The target, bacterial UPF0102 protein A3G24_03390: MNRRGEAAESLAAAFLQARGLTVTERNYRCRFGEIDIVARDGATLVFVEVRRRKSDAFGGPAESITAAKRAKIIRAARHYLSRRRSAPPCRFDAVLIHGEPPRIEWIRNAFGE

The starting design, a 63-residue minibinder: MSAIEKKLRKMDDNQLYIAAAKVTQIIEGLKKSKGAGSARNKRLVRKYKKIFDMIVRILKERQ

In silico complex, binder last:
């Protein structure tokens, strides 16, 4: 991950923590794909995709993640869960970061399994 | 109140998110360095973790 991706991911992690989530893992990678942030929202395991856009435009953030990318994230999440003794409830969120200075949009349940 | 906390409290939310991100990158850099296990680097990691927690606390107060 380059410096811009690391900065965006760190910003997203700080934002989520300020909103009450616990970040448990970053940059999970496996042969099926990758997950930018794994967090907990109470008992719920949250898999987070972080995206950085140069423009200040907000809108259509869940639709901007392609079906192919969603499939890779879902496969990586299944692999992450397979390493555990139990499967907690989970969801997939997106954190979008737009413009300069950065503005943050958090979309809960951005896509499903 | 510490001088660091006074400075942080003068920042707006976006500045605080950026500061938190920079602190996280510093911590990760210390963990990856040749001296990662040294007493000095462990002390620095603890110092920056305290700063990170302070930033999060201030942000939570504003919500």
């Amino acid at each position: 991950m380059n410096r811009r991706g690391e900065a965006a991911e760190s910003l997203a992690a700080a934002f989520l923590q300020a909103r009450g989530l616990t970040v448990t893992e970053r940059n999970y990678r496996c042969r099926f794909g990758e997950i930018d942030i794994v967090a907990r929202d109470g008992a719920t395991l949250v898999f987070v995709e972080v995206r950085r856009r140069k423009s200040d435009a907000f809108g259509g953030p869940a639709e901007s993640i392609t079906a192919a990318k969603r499939a890779k994230i879902i496969r990586a999440a299944r692999h992450y869960l397979s390493r555990r003794r139990s499967a907690p409830p989970c969801r997939f969120d997106a954190v979008l970061i737009h413009g300069e200075p950065p503005r943050i949009e958090w979309i809960r349940n951005a896509f499903g399994e | 109140m510490s001088a660091i906390e006074k400075k942080l409290r003068k920042m707006d939310d976006n500045q605080l998110y950026i500061a938190a991100a920079k602190v996280t990158q510093i911590i990760e850099g210390l963990k990856k360095s040749k001296g990662a296990g040294s007493a000095r680097n462990k002390r620095l990691v603890r110092k920056y973790k305290k700063i990170f927690d302070m930033i999060v606390r201030i942000l939570k107060e504003r919500q």

The site was a target helix spanning E6 to R19, together with nearby P102 and I104. The binder's second helix lay along this surface, and its third covered target A14, Q17 and A18. All structures and binding outcomes here were computed, so they are plausible estimates rather than measurements.

## Trial 1: F52→D

The binder carrying F52→D was predicted to underperform the working design, at this point the starting sequence. Binder F52 had rested against target A14 and Q17, and the variant could not be placed reliably. A short, charged side chain probably made a poor cover for that patch.

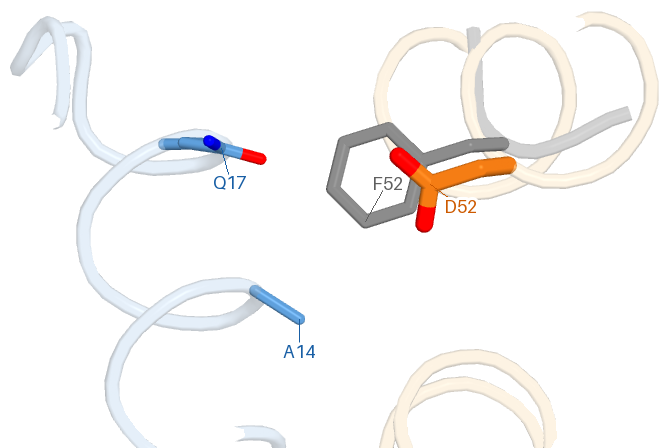
F52→D, with the old side chain in gray, the new one in orange, and target A14 and Q17 in blue. The close-ups each come from a single predicted structure, whose polar contacts are dashed; some don't hold up in repeat predictions, and the text doesn't count them.

## Trial 2: A21→L

For A21→L, predicted binding was down. Binder A21 had nestled against target S10 and L11, whereas leucine left the binding geometry uncertain, suggesting little spare room between the helices.

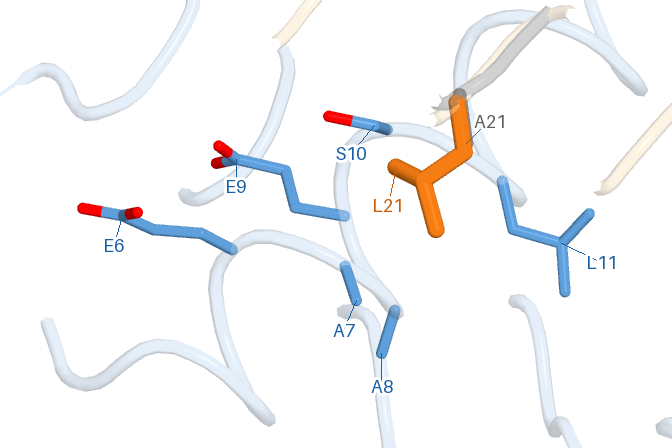
A21→L overlaid on the earlier design's pose, beside target residues E6 to L11.

## Trial 3: T24→D

The binder with T24→D was a far stronger predicted hit and became the working design. Threonine had simply touched target S10. Aspartate kept that contact, hydrogen-bonded to S10 and formed a salt bridge with target R26. These polar pairings apparently outweighed the lost contact between binder Y17 and target L11.

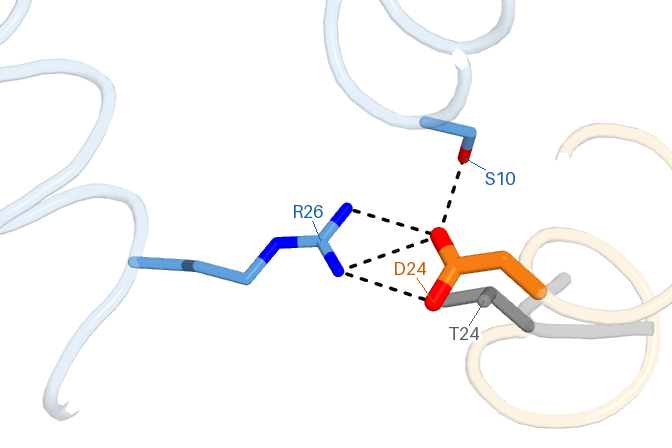
T24→D with target S10 and R26.

## Trial 4: N14→Q, K32→R, K60→R

Compared with the working design, the binder carrying N14→Q, K32→R and K60→R gained predicted affinity, and all three were kept. Binder Q14 preserved a hydrogen bond to the backbone of target P102 and also reached P101. Binder R60 stayed against target A18 and added a hydrogen bond to the backbone of Q17, while R32, like the lysine, only grazed target E6. Either new contact could have helped, but neither was tested separately.

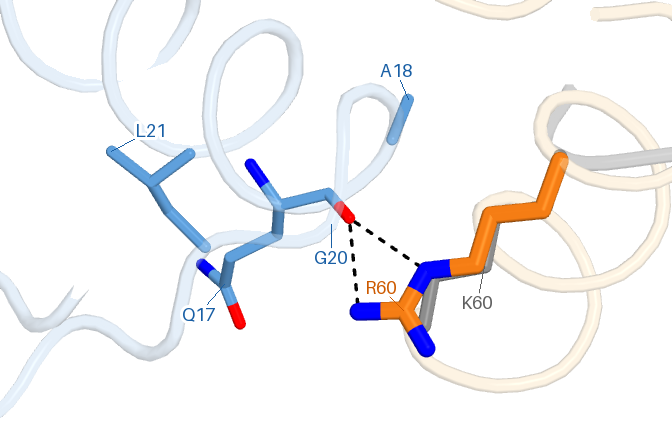
K60→R with target Q17, A18, G20 and L21.

## Trial 5: A21→E

The binder carrying A21→E fell far short of the working design in modelled binding. Glutamate touched target A7 and L11 instead of S10 and L11. Binder Y17 gained a hydrogen bond to target R19, but binder Y17, Q25 and F52 lost contact with target A18, A7 and Q17, respectively. Accommodating the larger side chain seemed to disturb much of the interface.

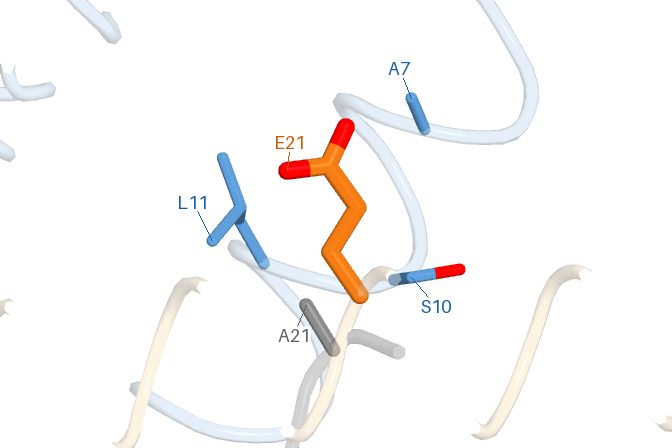
A21→E with target A7, S10 and L11.

## Trial 6: A21→V, D24→E, R60→H

For A21→V, D24→E and R60→H, computed binding was sharply down. The original residues had engaged target S10, L11, R26, Q17 and A18, but no dependable complex emerged for the variant. Crowding at binder position 21 was plausible, as was disruption of the polar bonds at 24 and 60.

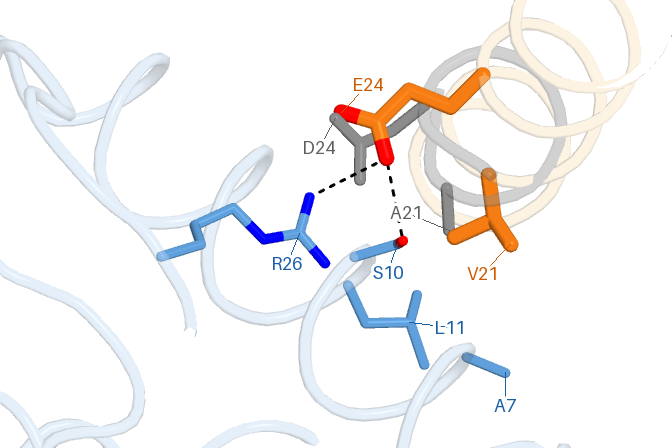
A21→V and D24→E with target A7, S10, L11 and R26.

## Trial 7: A21→Y, R32→K, L59→F

The binder with A21→Y, R32→K and L59→F was a far weaker predicted hit than the working design, and its placement was uncertain. Aromatic rings replaced the smaller side chains that had met target S10, L11 and A18. Earlier trials made binder Y21 the likeliest cause, without clearing the other replacements.

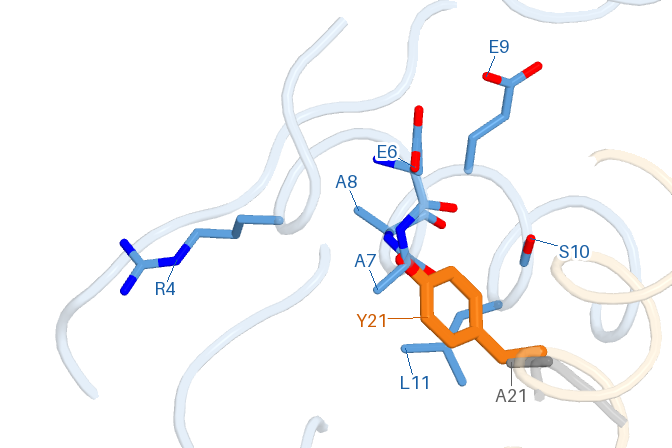
A21→Y overlaid on the earlier design's pose, near target A7, S10 and L11.

## Trial 8: Q63→R

Relative to the working design, the binder carrying Q63→R showed essentially no change in predicted affinity, so glutamine stayed. At the binder's tip, Q63 had only brushed target A18 and R19. Arginine lay against R19, but bringing two positive charges together may have cancelled the benefit.

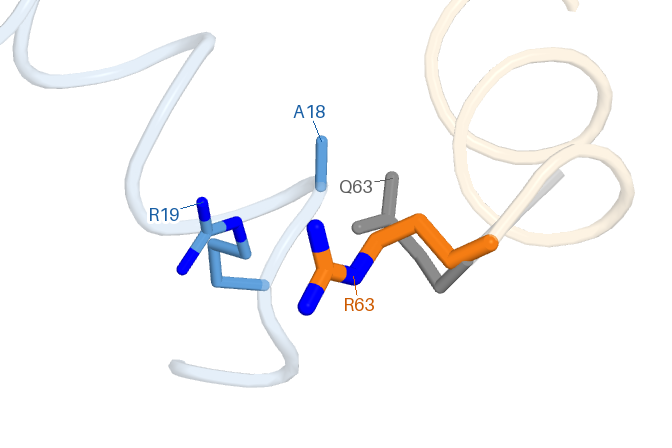
Q63→R with target A18 and R19.

## Trial 9: R60→Y

The binder carrying R60→Y was predicted to underperform the working design by a wide margin. Arginine had touched target A18 and bonded to the backbone of Q17, whereas tyrosine gave no trustworthy arrangement. A rigid ring may have suited the end of the target helix poorly.

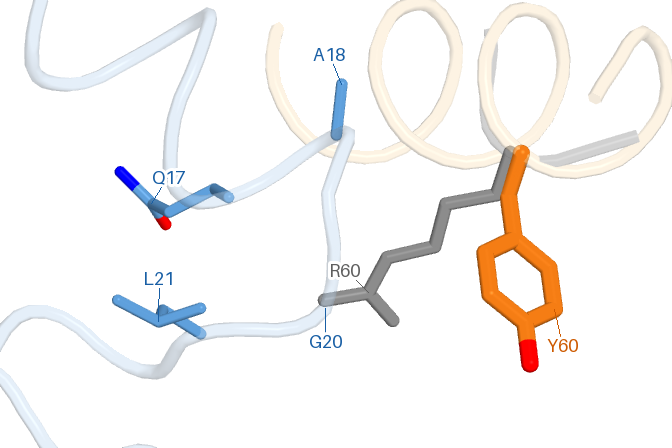
R60→Y overlaid on the earlier design's pose, with target Q17, A18, G20 and L21.

## Trial 10: Q14→L, Y17→F, A21→D

For Q14→L, Y17→F and A21→D, expected binding was steeply down, and the complex could not be modelled with confidence. Leucine could not supply binder Q14's hydrogen bond to target P102, phenylalanine removed the hydroxyl from the ring beside target F15 and I104, and aspartate put a charge where alanine had met target L11. Their effects could not be separated.

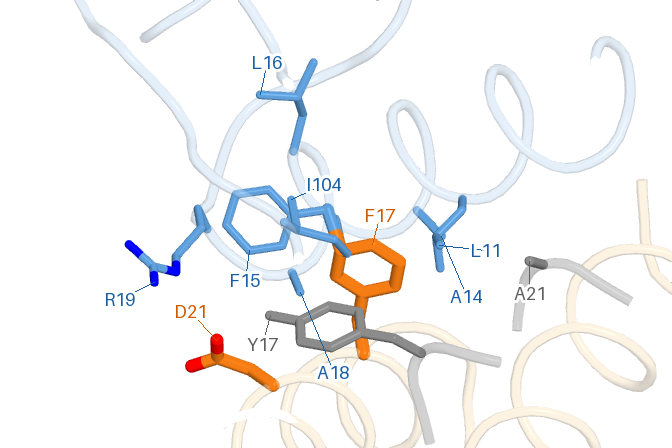
Y17→F and A21→D near target L11, A14, F15, A18 and I104.

## Trial 11: I18→V, R32→E, F52→I, Q63→M

The binder with I18→V, R32→E, F52→I and Q63→M was a much weaker computed hit than the working design. Binder V18 still touched target P102, and M63 settled against target A18 and R19. However, binder E32 sat near the similarly charged target E6, I52 lost the ring's contacts with target A14 and Q17, and Y17 left target A18. Lost packing and repulsion may both have contributed.

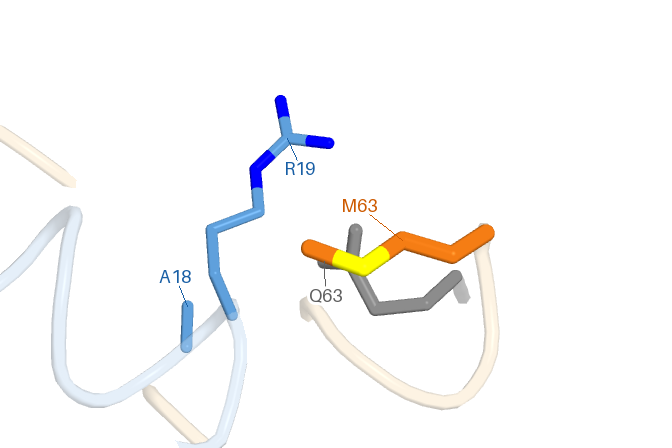
Q63→M with target A18 and R19.

## Trial 12: I18→V, A21→V, D24→E

Against the working design, the binder carrying I18→V, A21→V and D24→E showed a large loss of predicted affinity. The model was too uncertain to show what became of the contacts with target P102, S10, L11 and R26. Trial 6 had shared A21→V and D24→E, casting suspicion on that pair without isolating either.

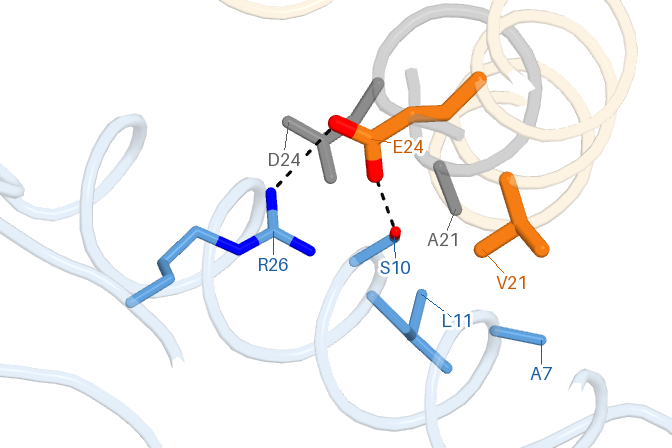
A21→V and D24→E beside target A7, S10, L11 and R26.

## Trial 13: Q25→N

The binder carrying Q25→N trailed the working design in predicted binding. Glutamine had leaned on target A7, while asparagine only skimmed target E6 and S10. One methylene shorter, it probably lacked the reach.

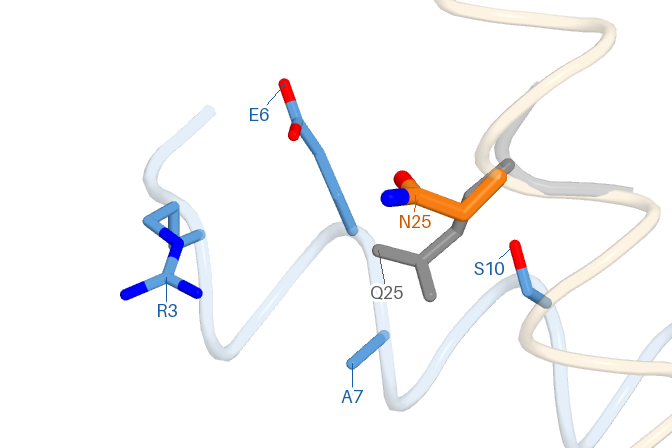
Q25→N with target R3, E6, A7 and S10.

## Trial 14: D12→T, E28→R, F52→Y, V56→I

For D12→T, E28→R, F52→Y and V56→I, predicted binding was up, and all four entered the working design. Binder Y52 kept a ring on target A14 and hydrogen-bonded to Q17, while I56 covered both where valine had reached only Q17. Binder R28 stayed against target R26, now with a like charge, and gained a hydrogen bond to target N27. Binder position 12 made no lasting contact before or after. The added bonds and packing presumably outweighed the repulsion, though no single replacement could be credited.

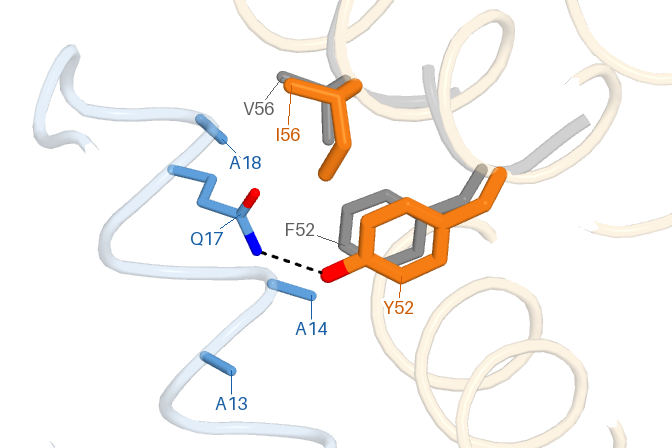
F52→Y and V56→I with target A13, A14, Q17 and A18.

## Trial 15: R60→N

The binder with R60→N was a predicted hit comparable to the working design, which kept arginine. Asparagine still touched target A18 and bonded to its backbone instead of that of Q17, while binder Q63 gained contact with target R19. One backbone hydrogen bond seemed to stand in for the other.

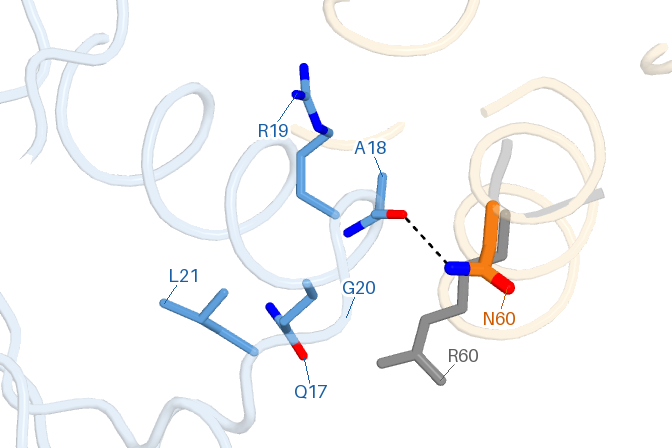
R60→N with target residues Q17 to L21.

## Trial 16: D24→Q, R28→W, I56→L

Compared with the working design, the binder carrying D24→Q, R28→W and I56→L lost predicted affinity. Binder Q24 merely grazed target S10, giving up the hydrogen bond and the salt bridge to target R26. Binder W28 lay on target E6 rather than R26 and N27, and the salt bridge that binder R32 had by then formed with E6 disappeared. Binder L56 added target A18 to its contacts, apparently too little to offset the polar losses.

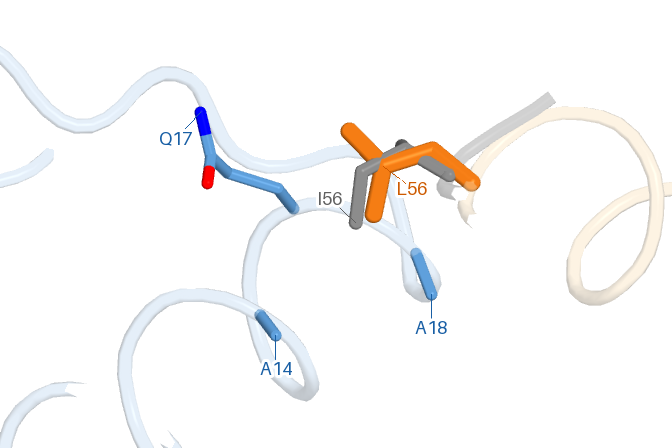
I56→L with target A14, Q17 and A18.

## The resulting design

The best design came from trial 14 and was predicted to bind far better than the start, with a confidently modelled interface. It carried D12→T, N14→Q, T24→D, E28→R, K32→R, F52→Y, V56→I and K60→R.

Its sequence: MSAIEKKLRKMTDQQLYIAAAKVDQIIRGLKRSKGAGSARNKRLVRKYKKIYDMIIRILRERQ

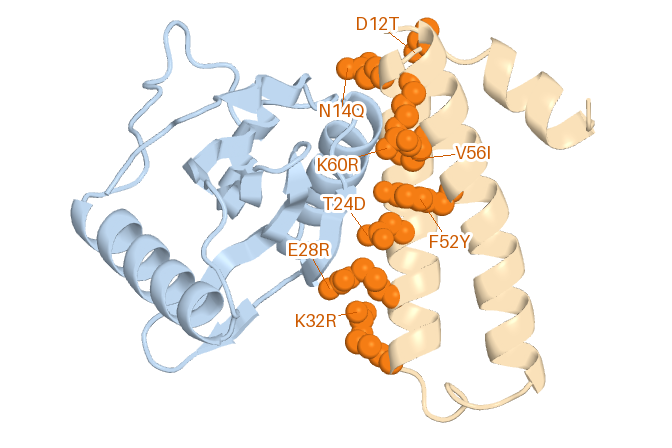
The whole final complex, with the target in pale blue, the binder in pale orange and side chains differing from the start as orange spheres.

On the binder's second helix, the predictions favored a small alanine at 21 against target S10 and L11, aspartate at 24 for target S10 and R26, and glutamine's reach at 25 for target A7. Binder Q14, Y17 and I18 covered the patch around target F15, P102 and I104, while arginines at 28 and 32 bonded to target N27 and E6, though none of these five was tested alone.

On the third helix, they favored an aromatic ring at 52 and aliphatic side chains at 56 and 59 over target A14, Q17 and A18, with arginine or asparagine at 60 donating a hydrogen bond to the target backbone. They argued against larger side chains at binder position 21, a shorter one at 25, aspartate at 52 and tyrosine at 60. Every combination that gave up binder D24 also lowered predicted binding.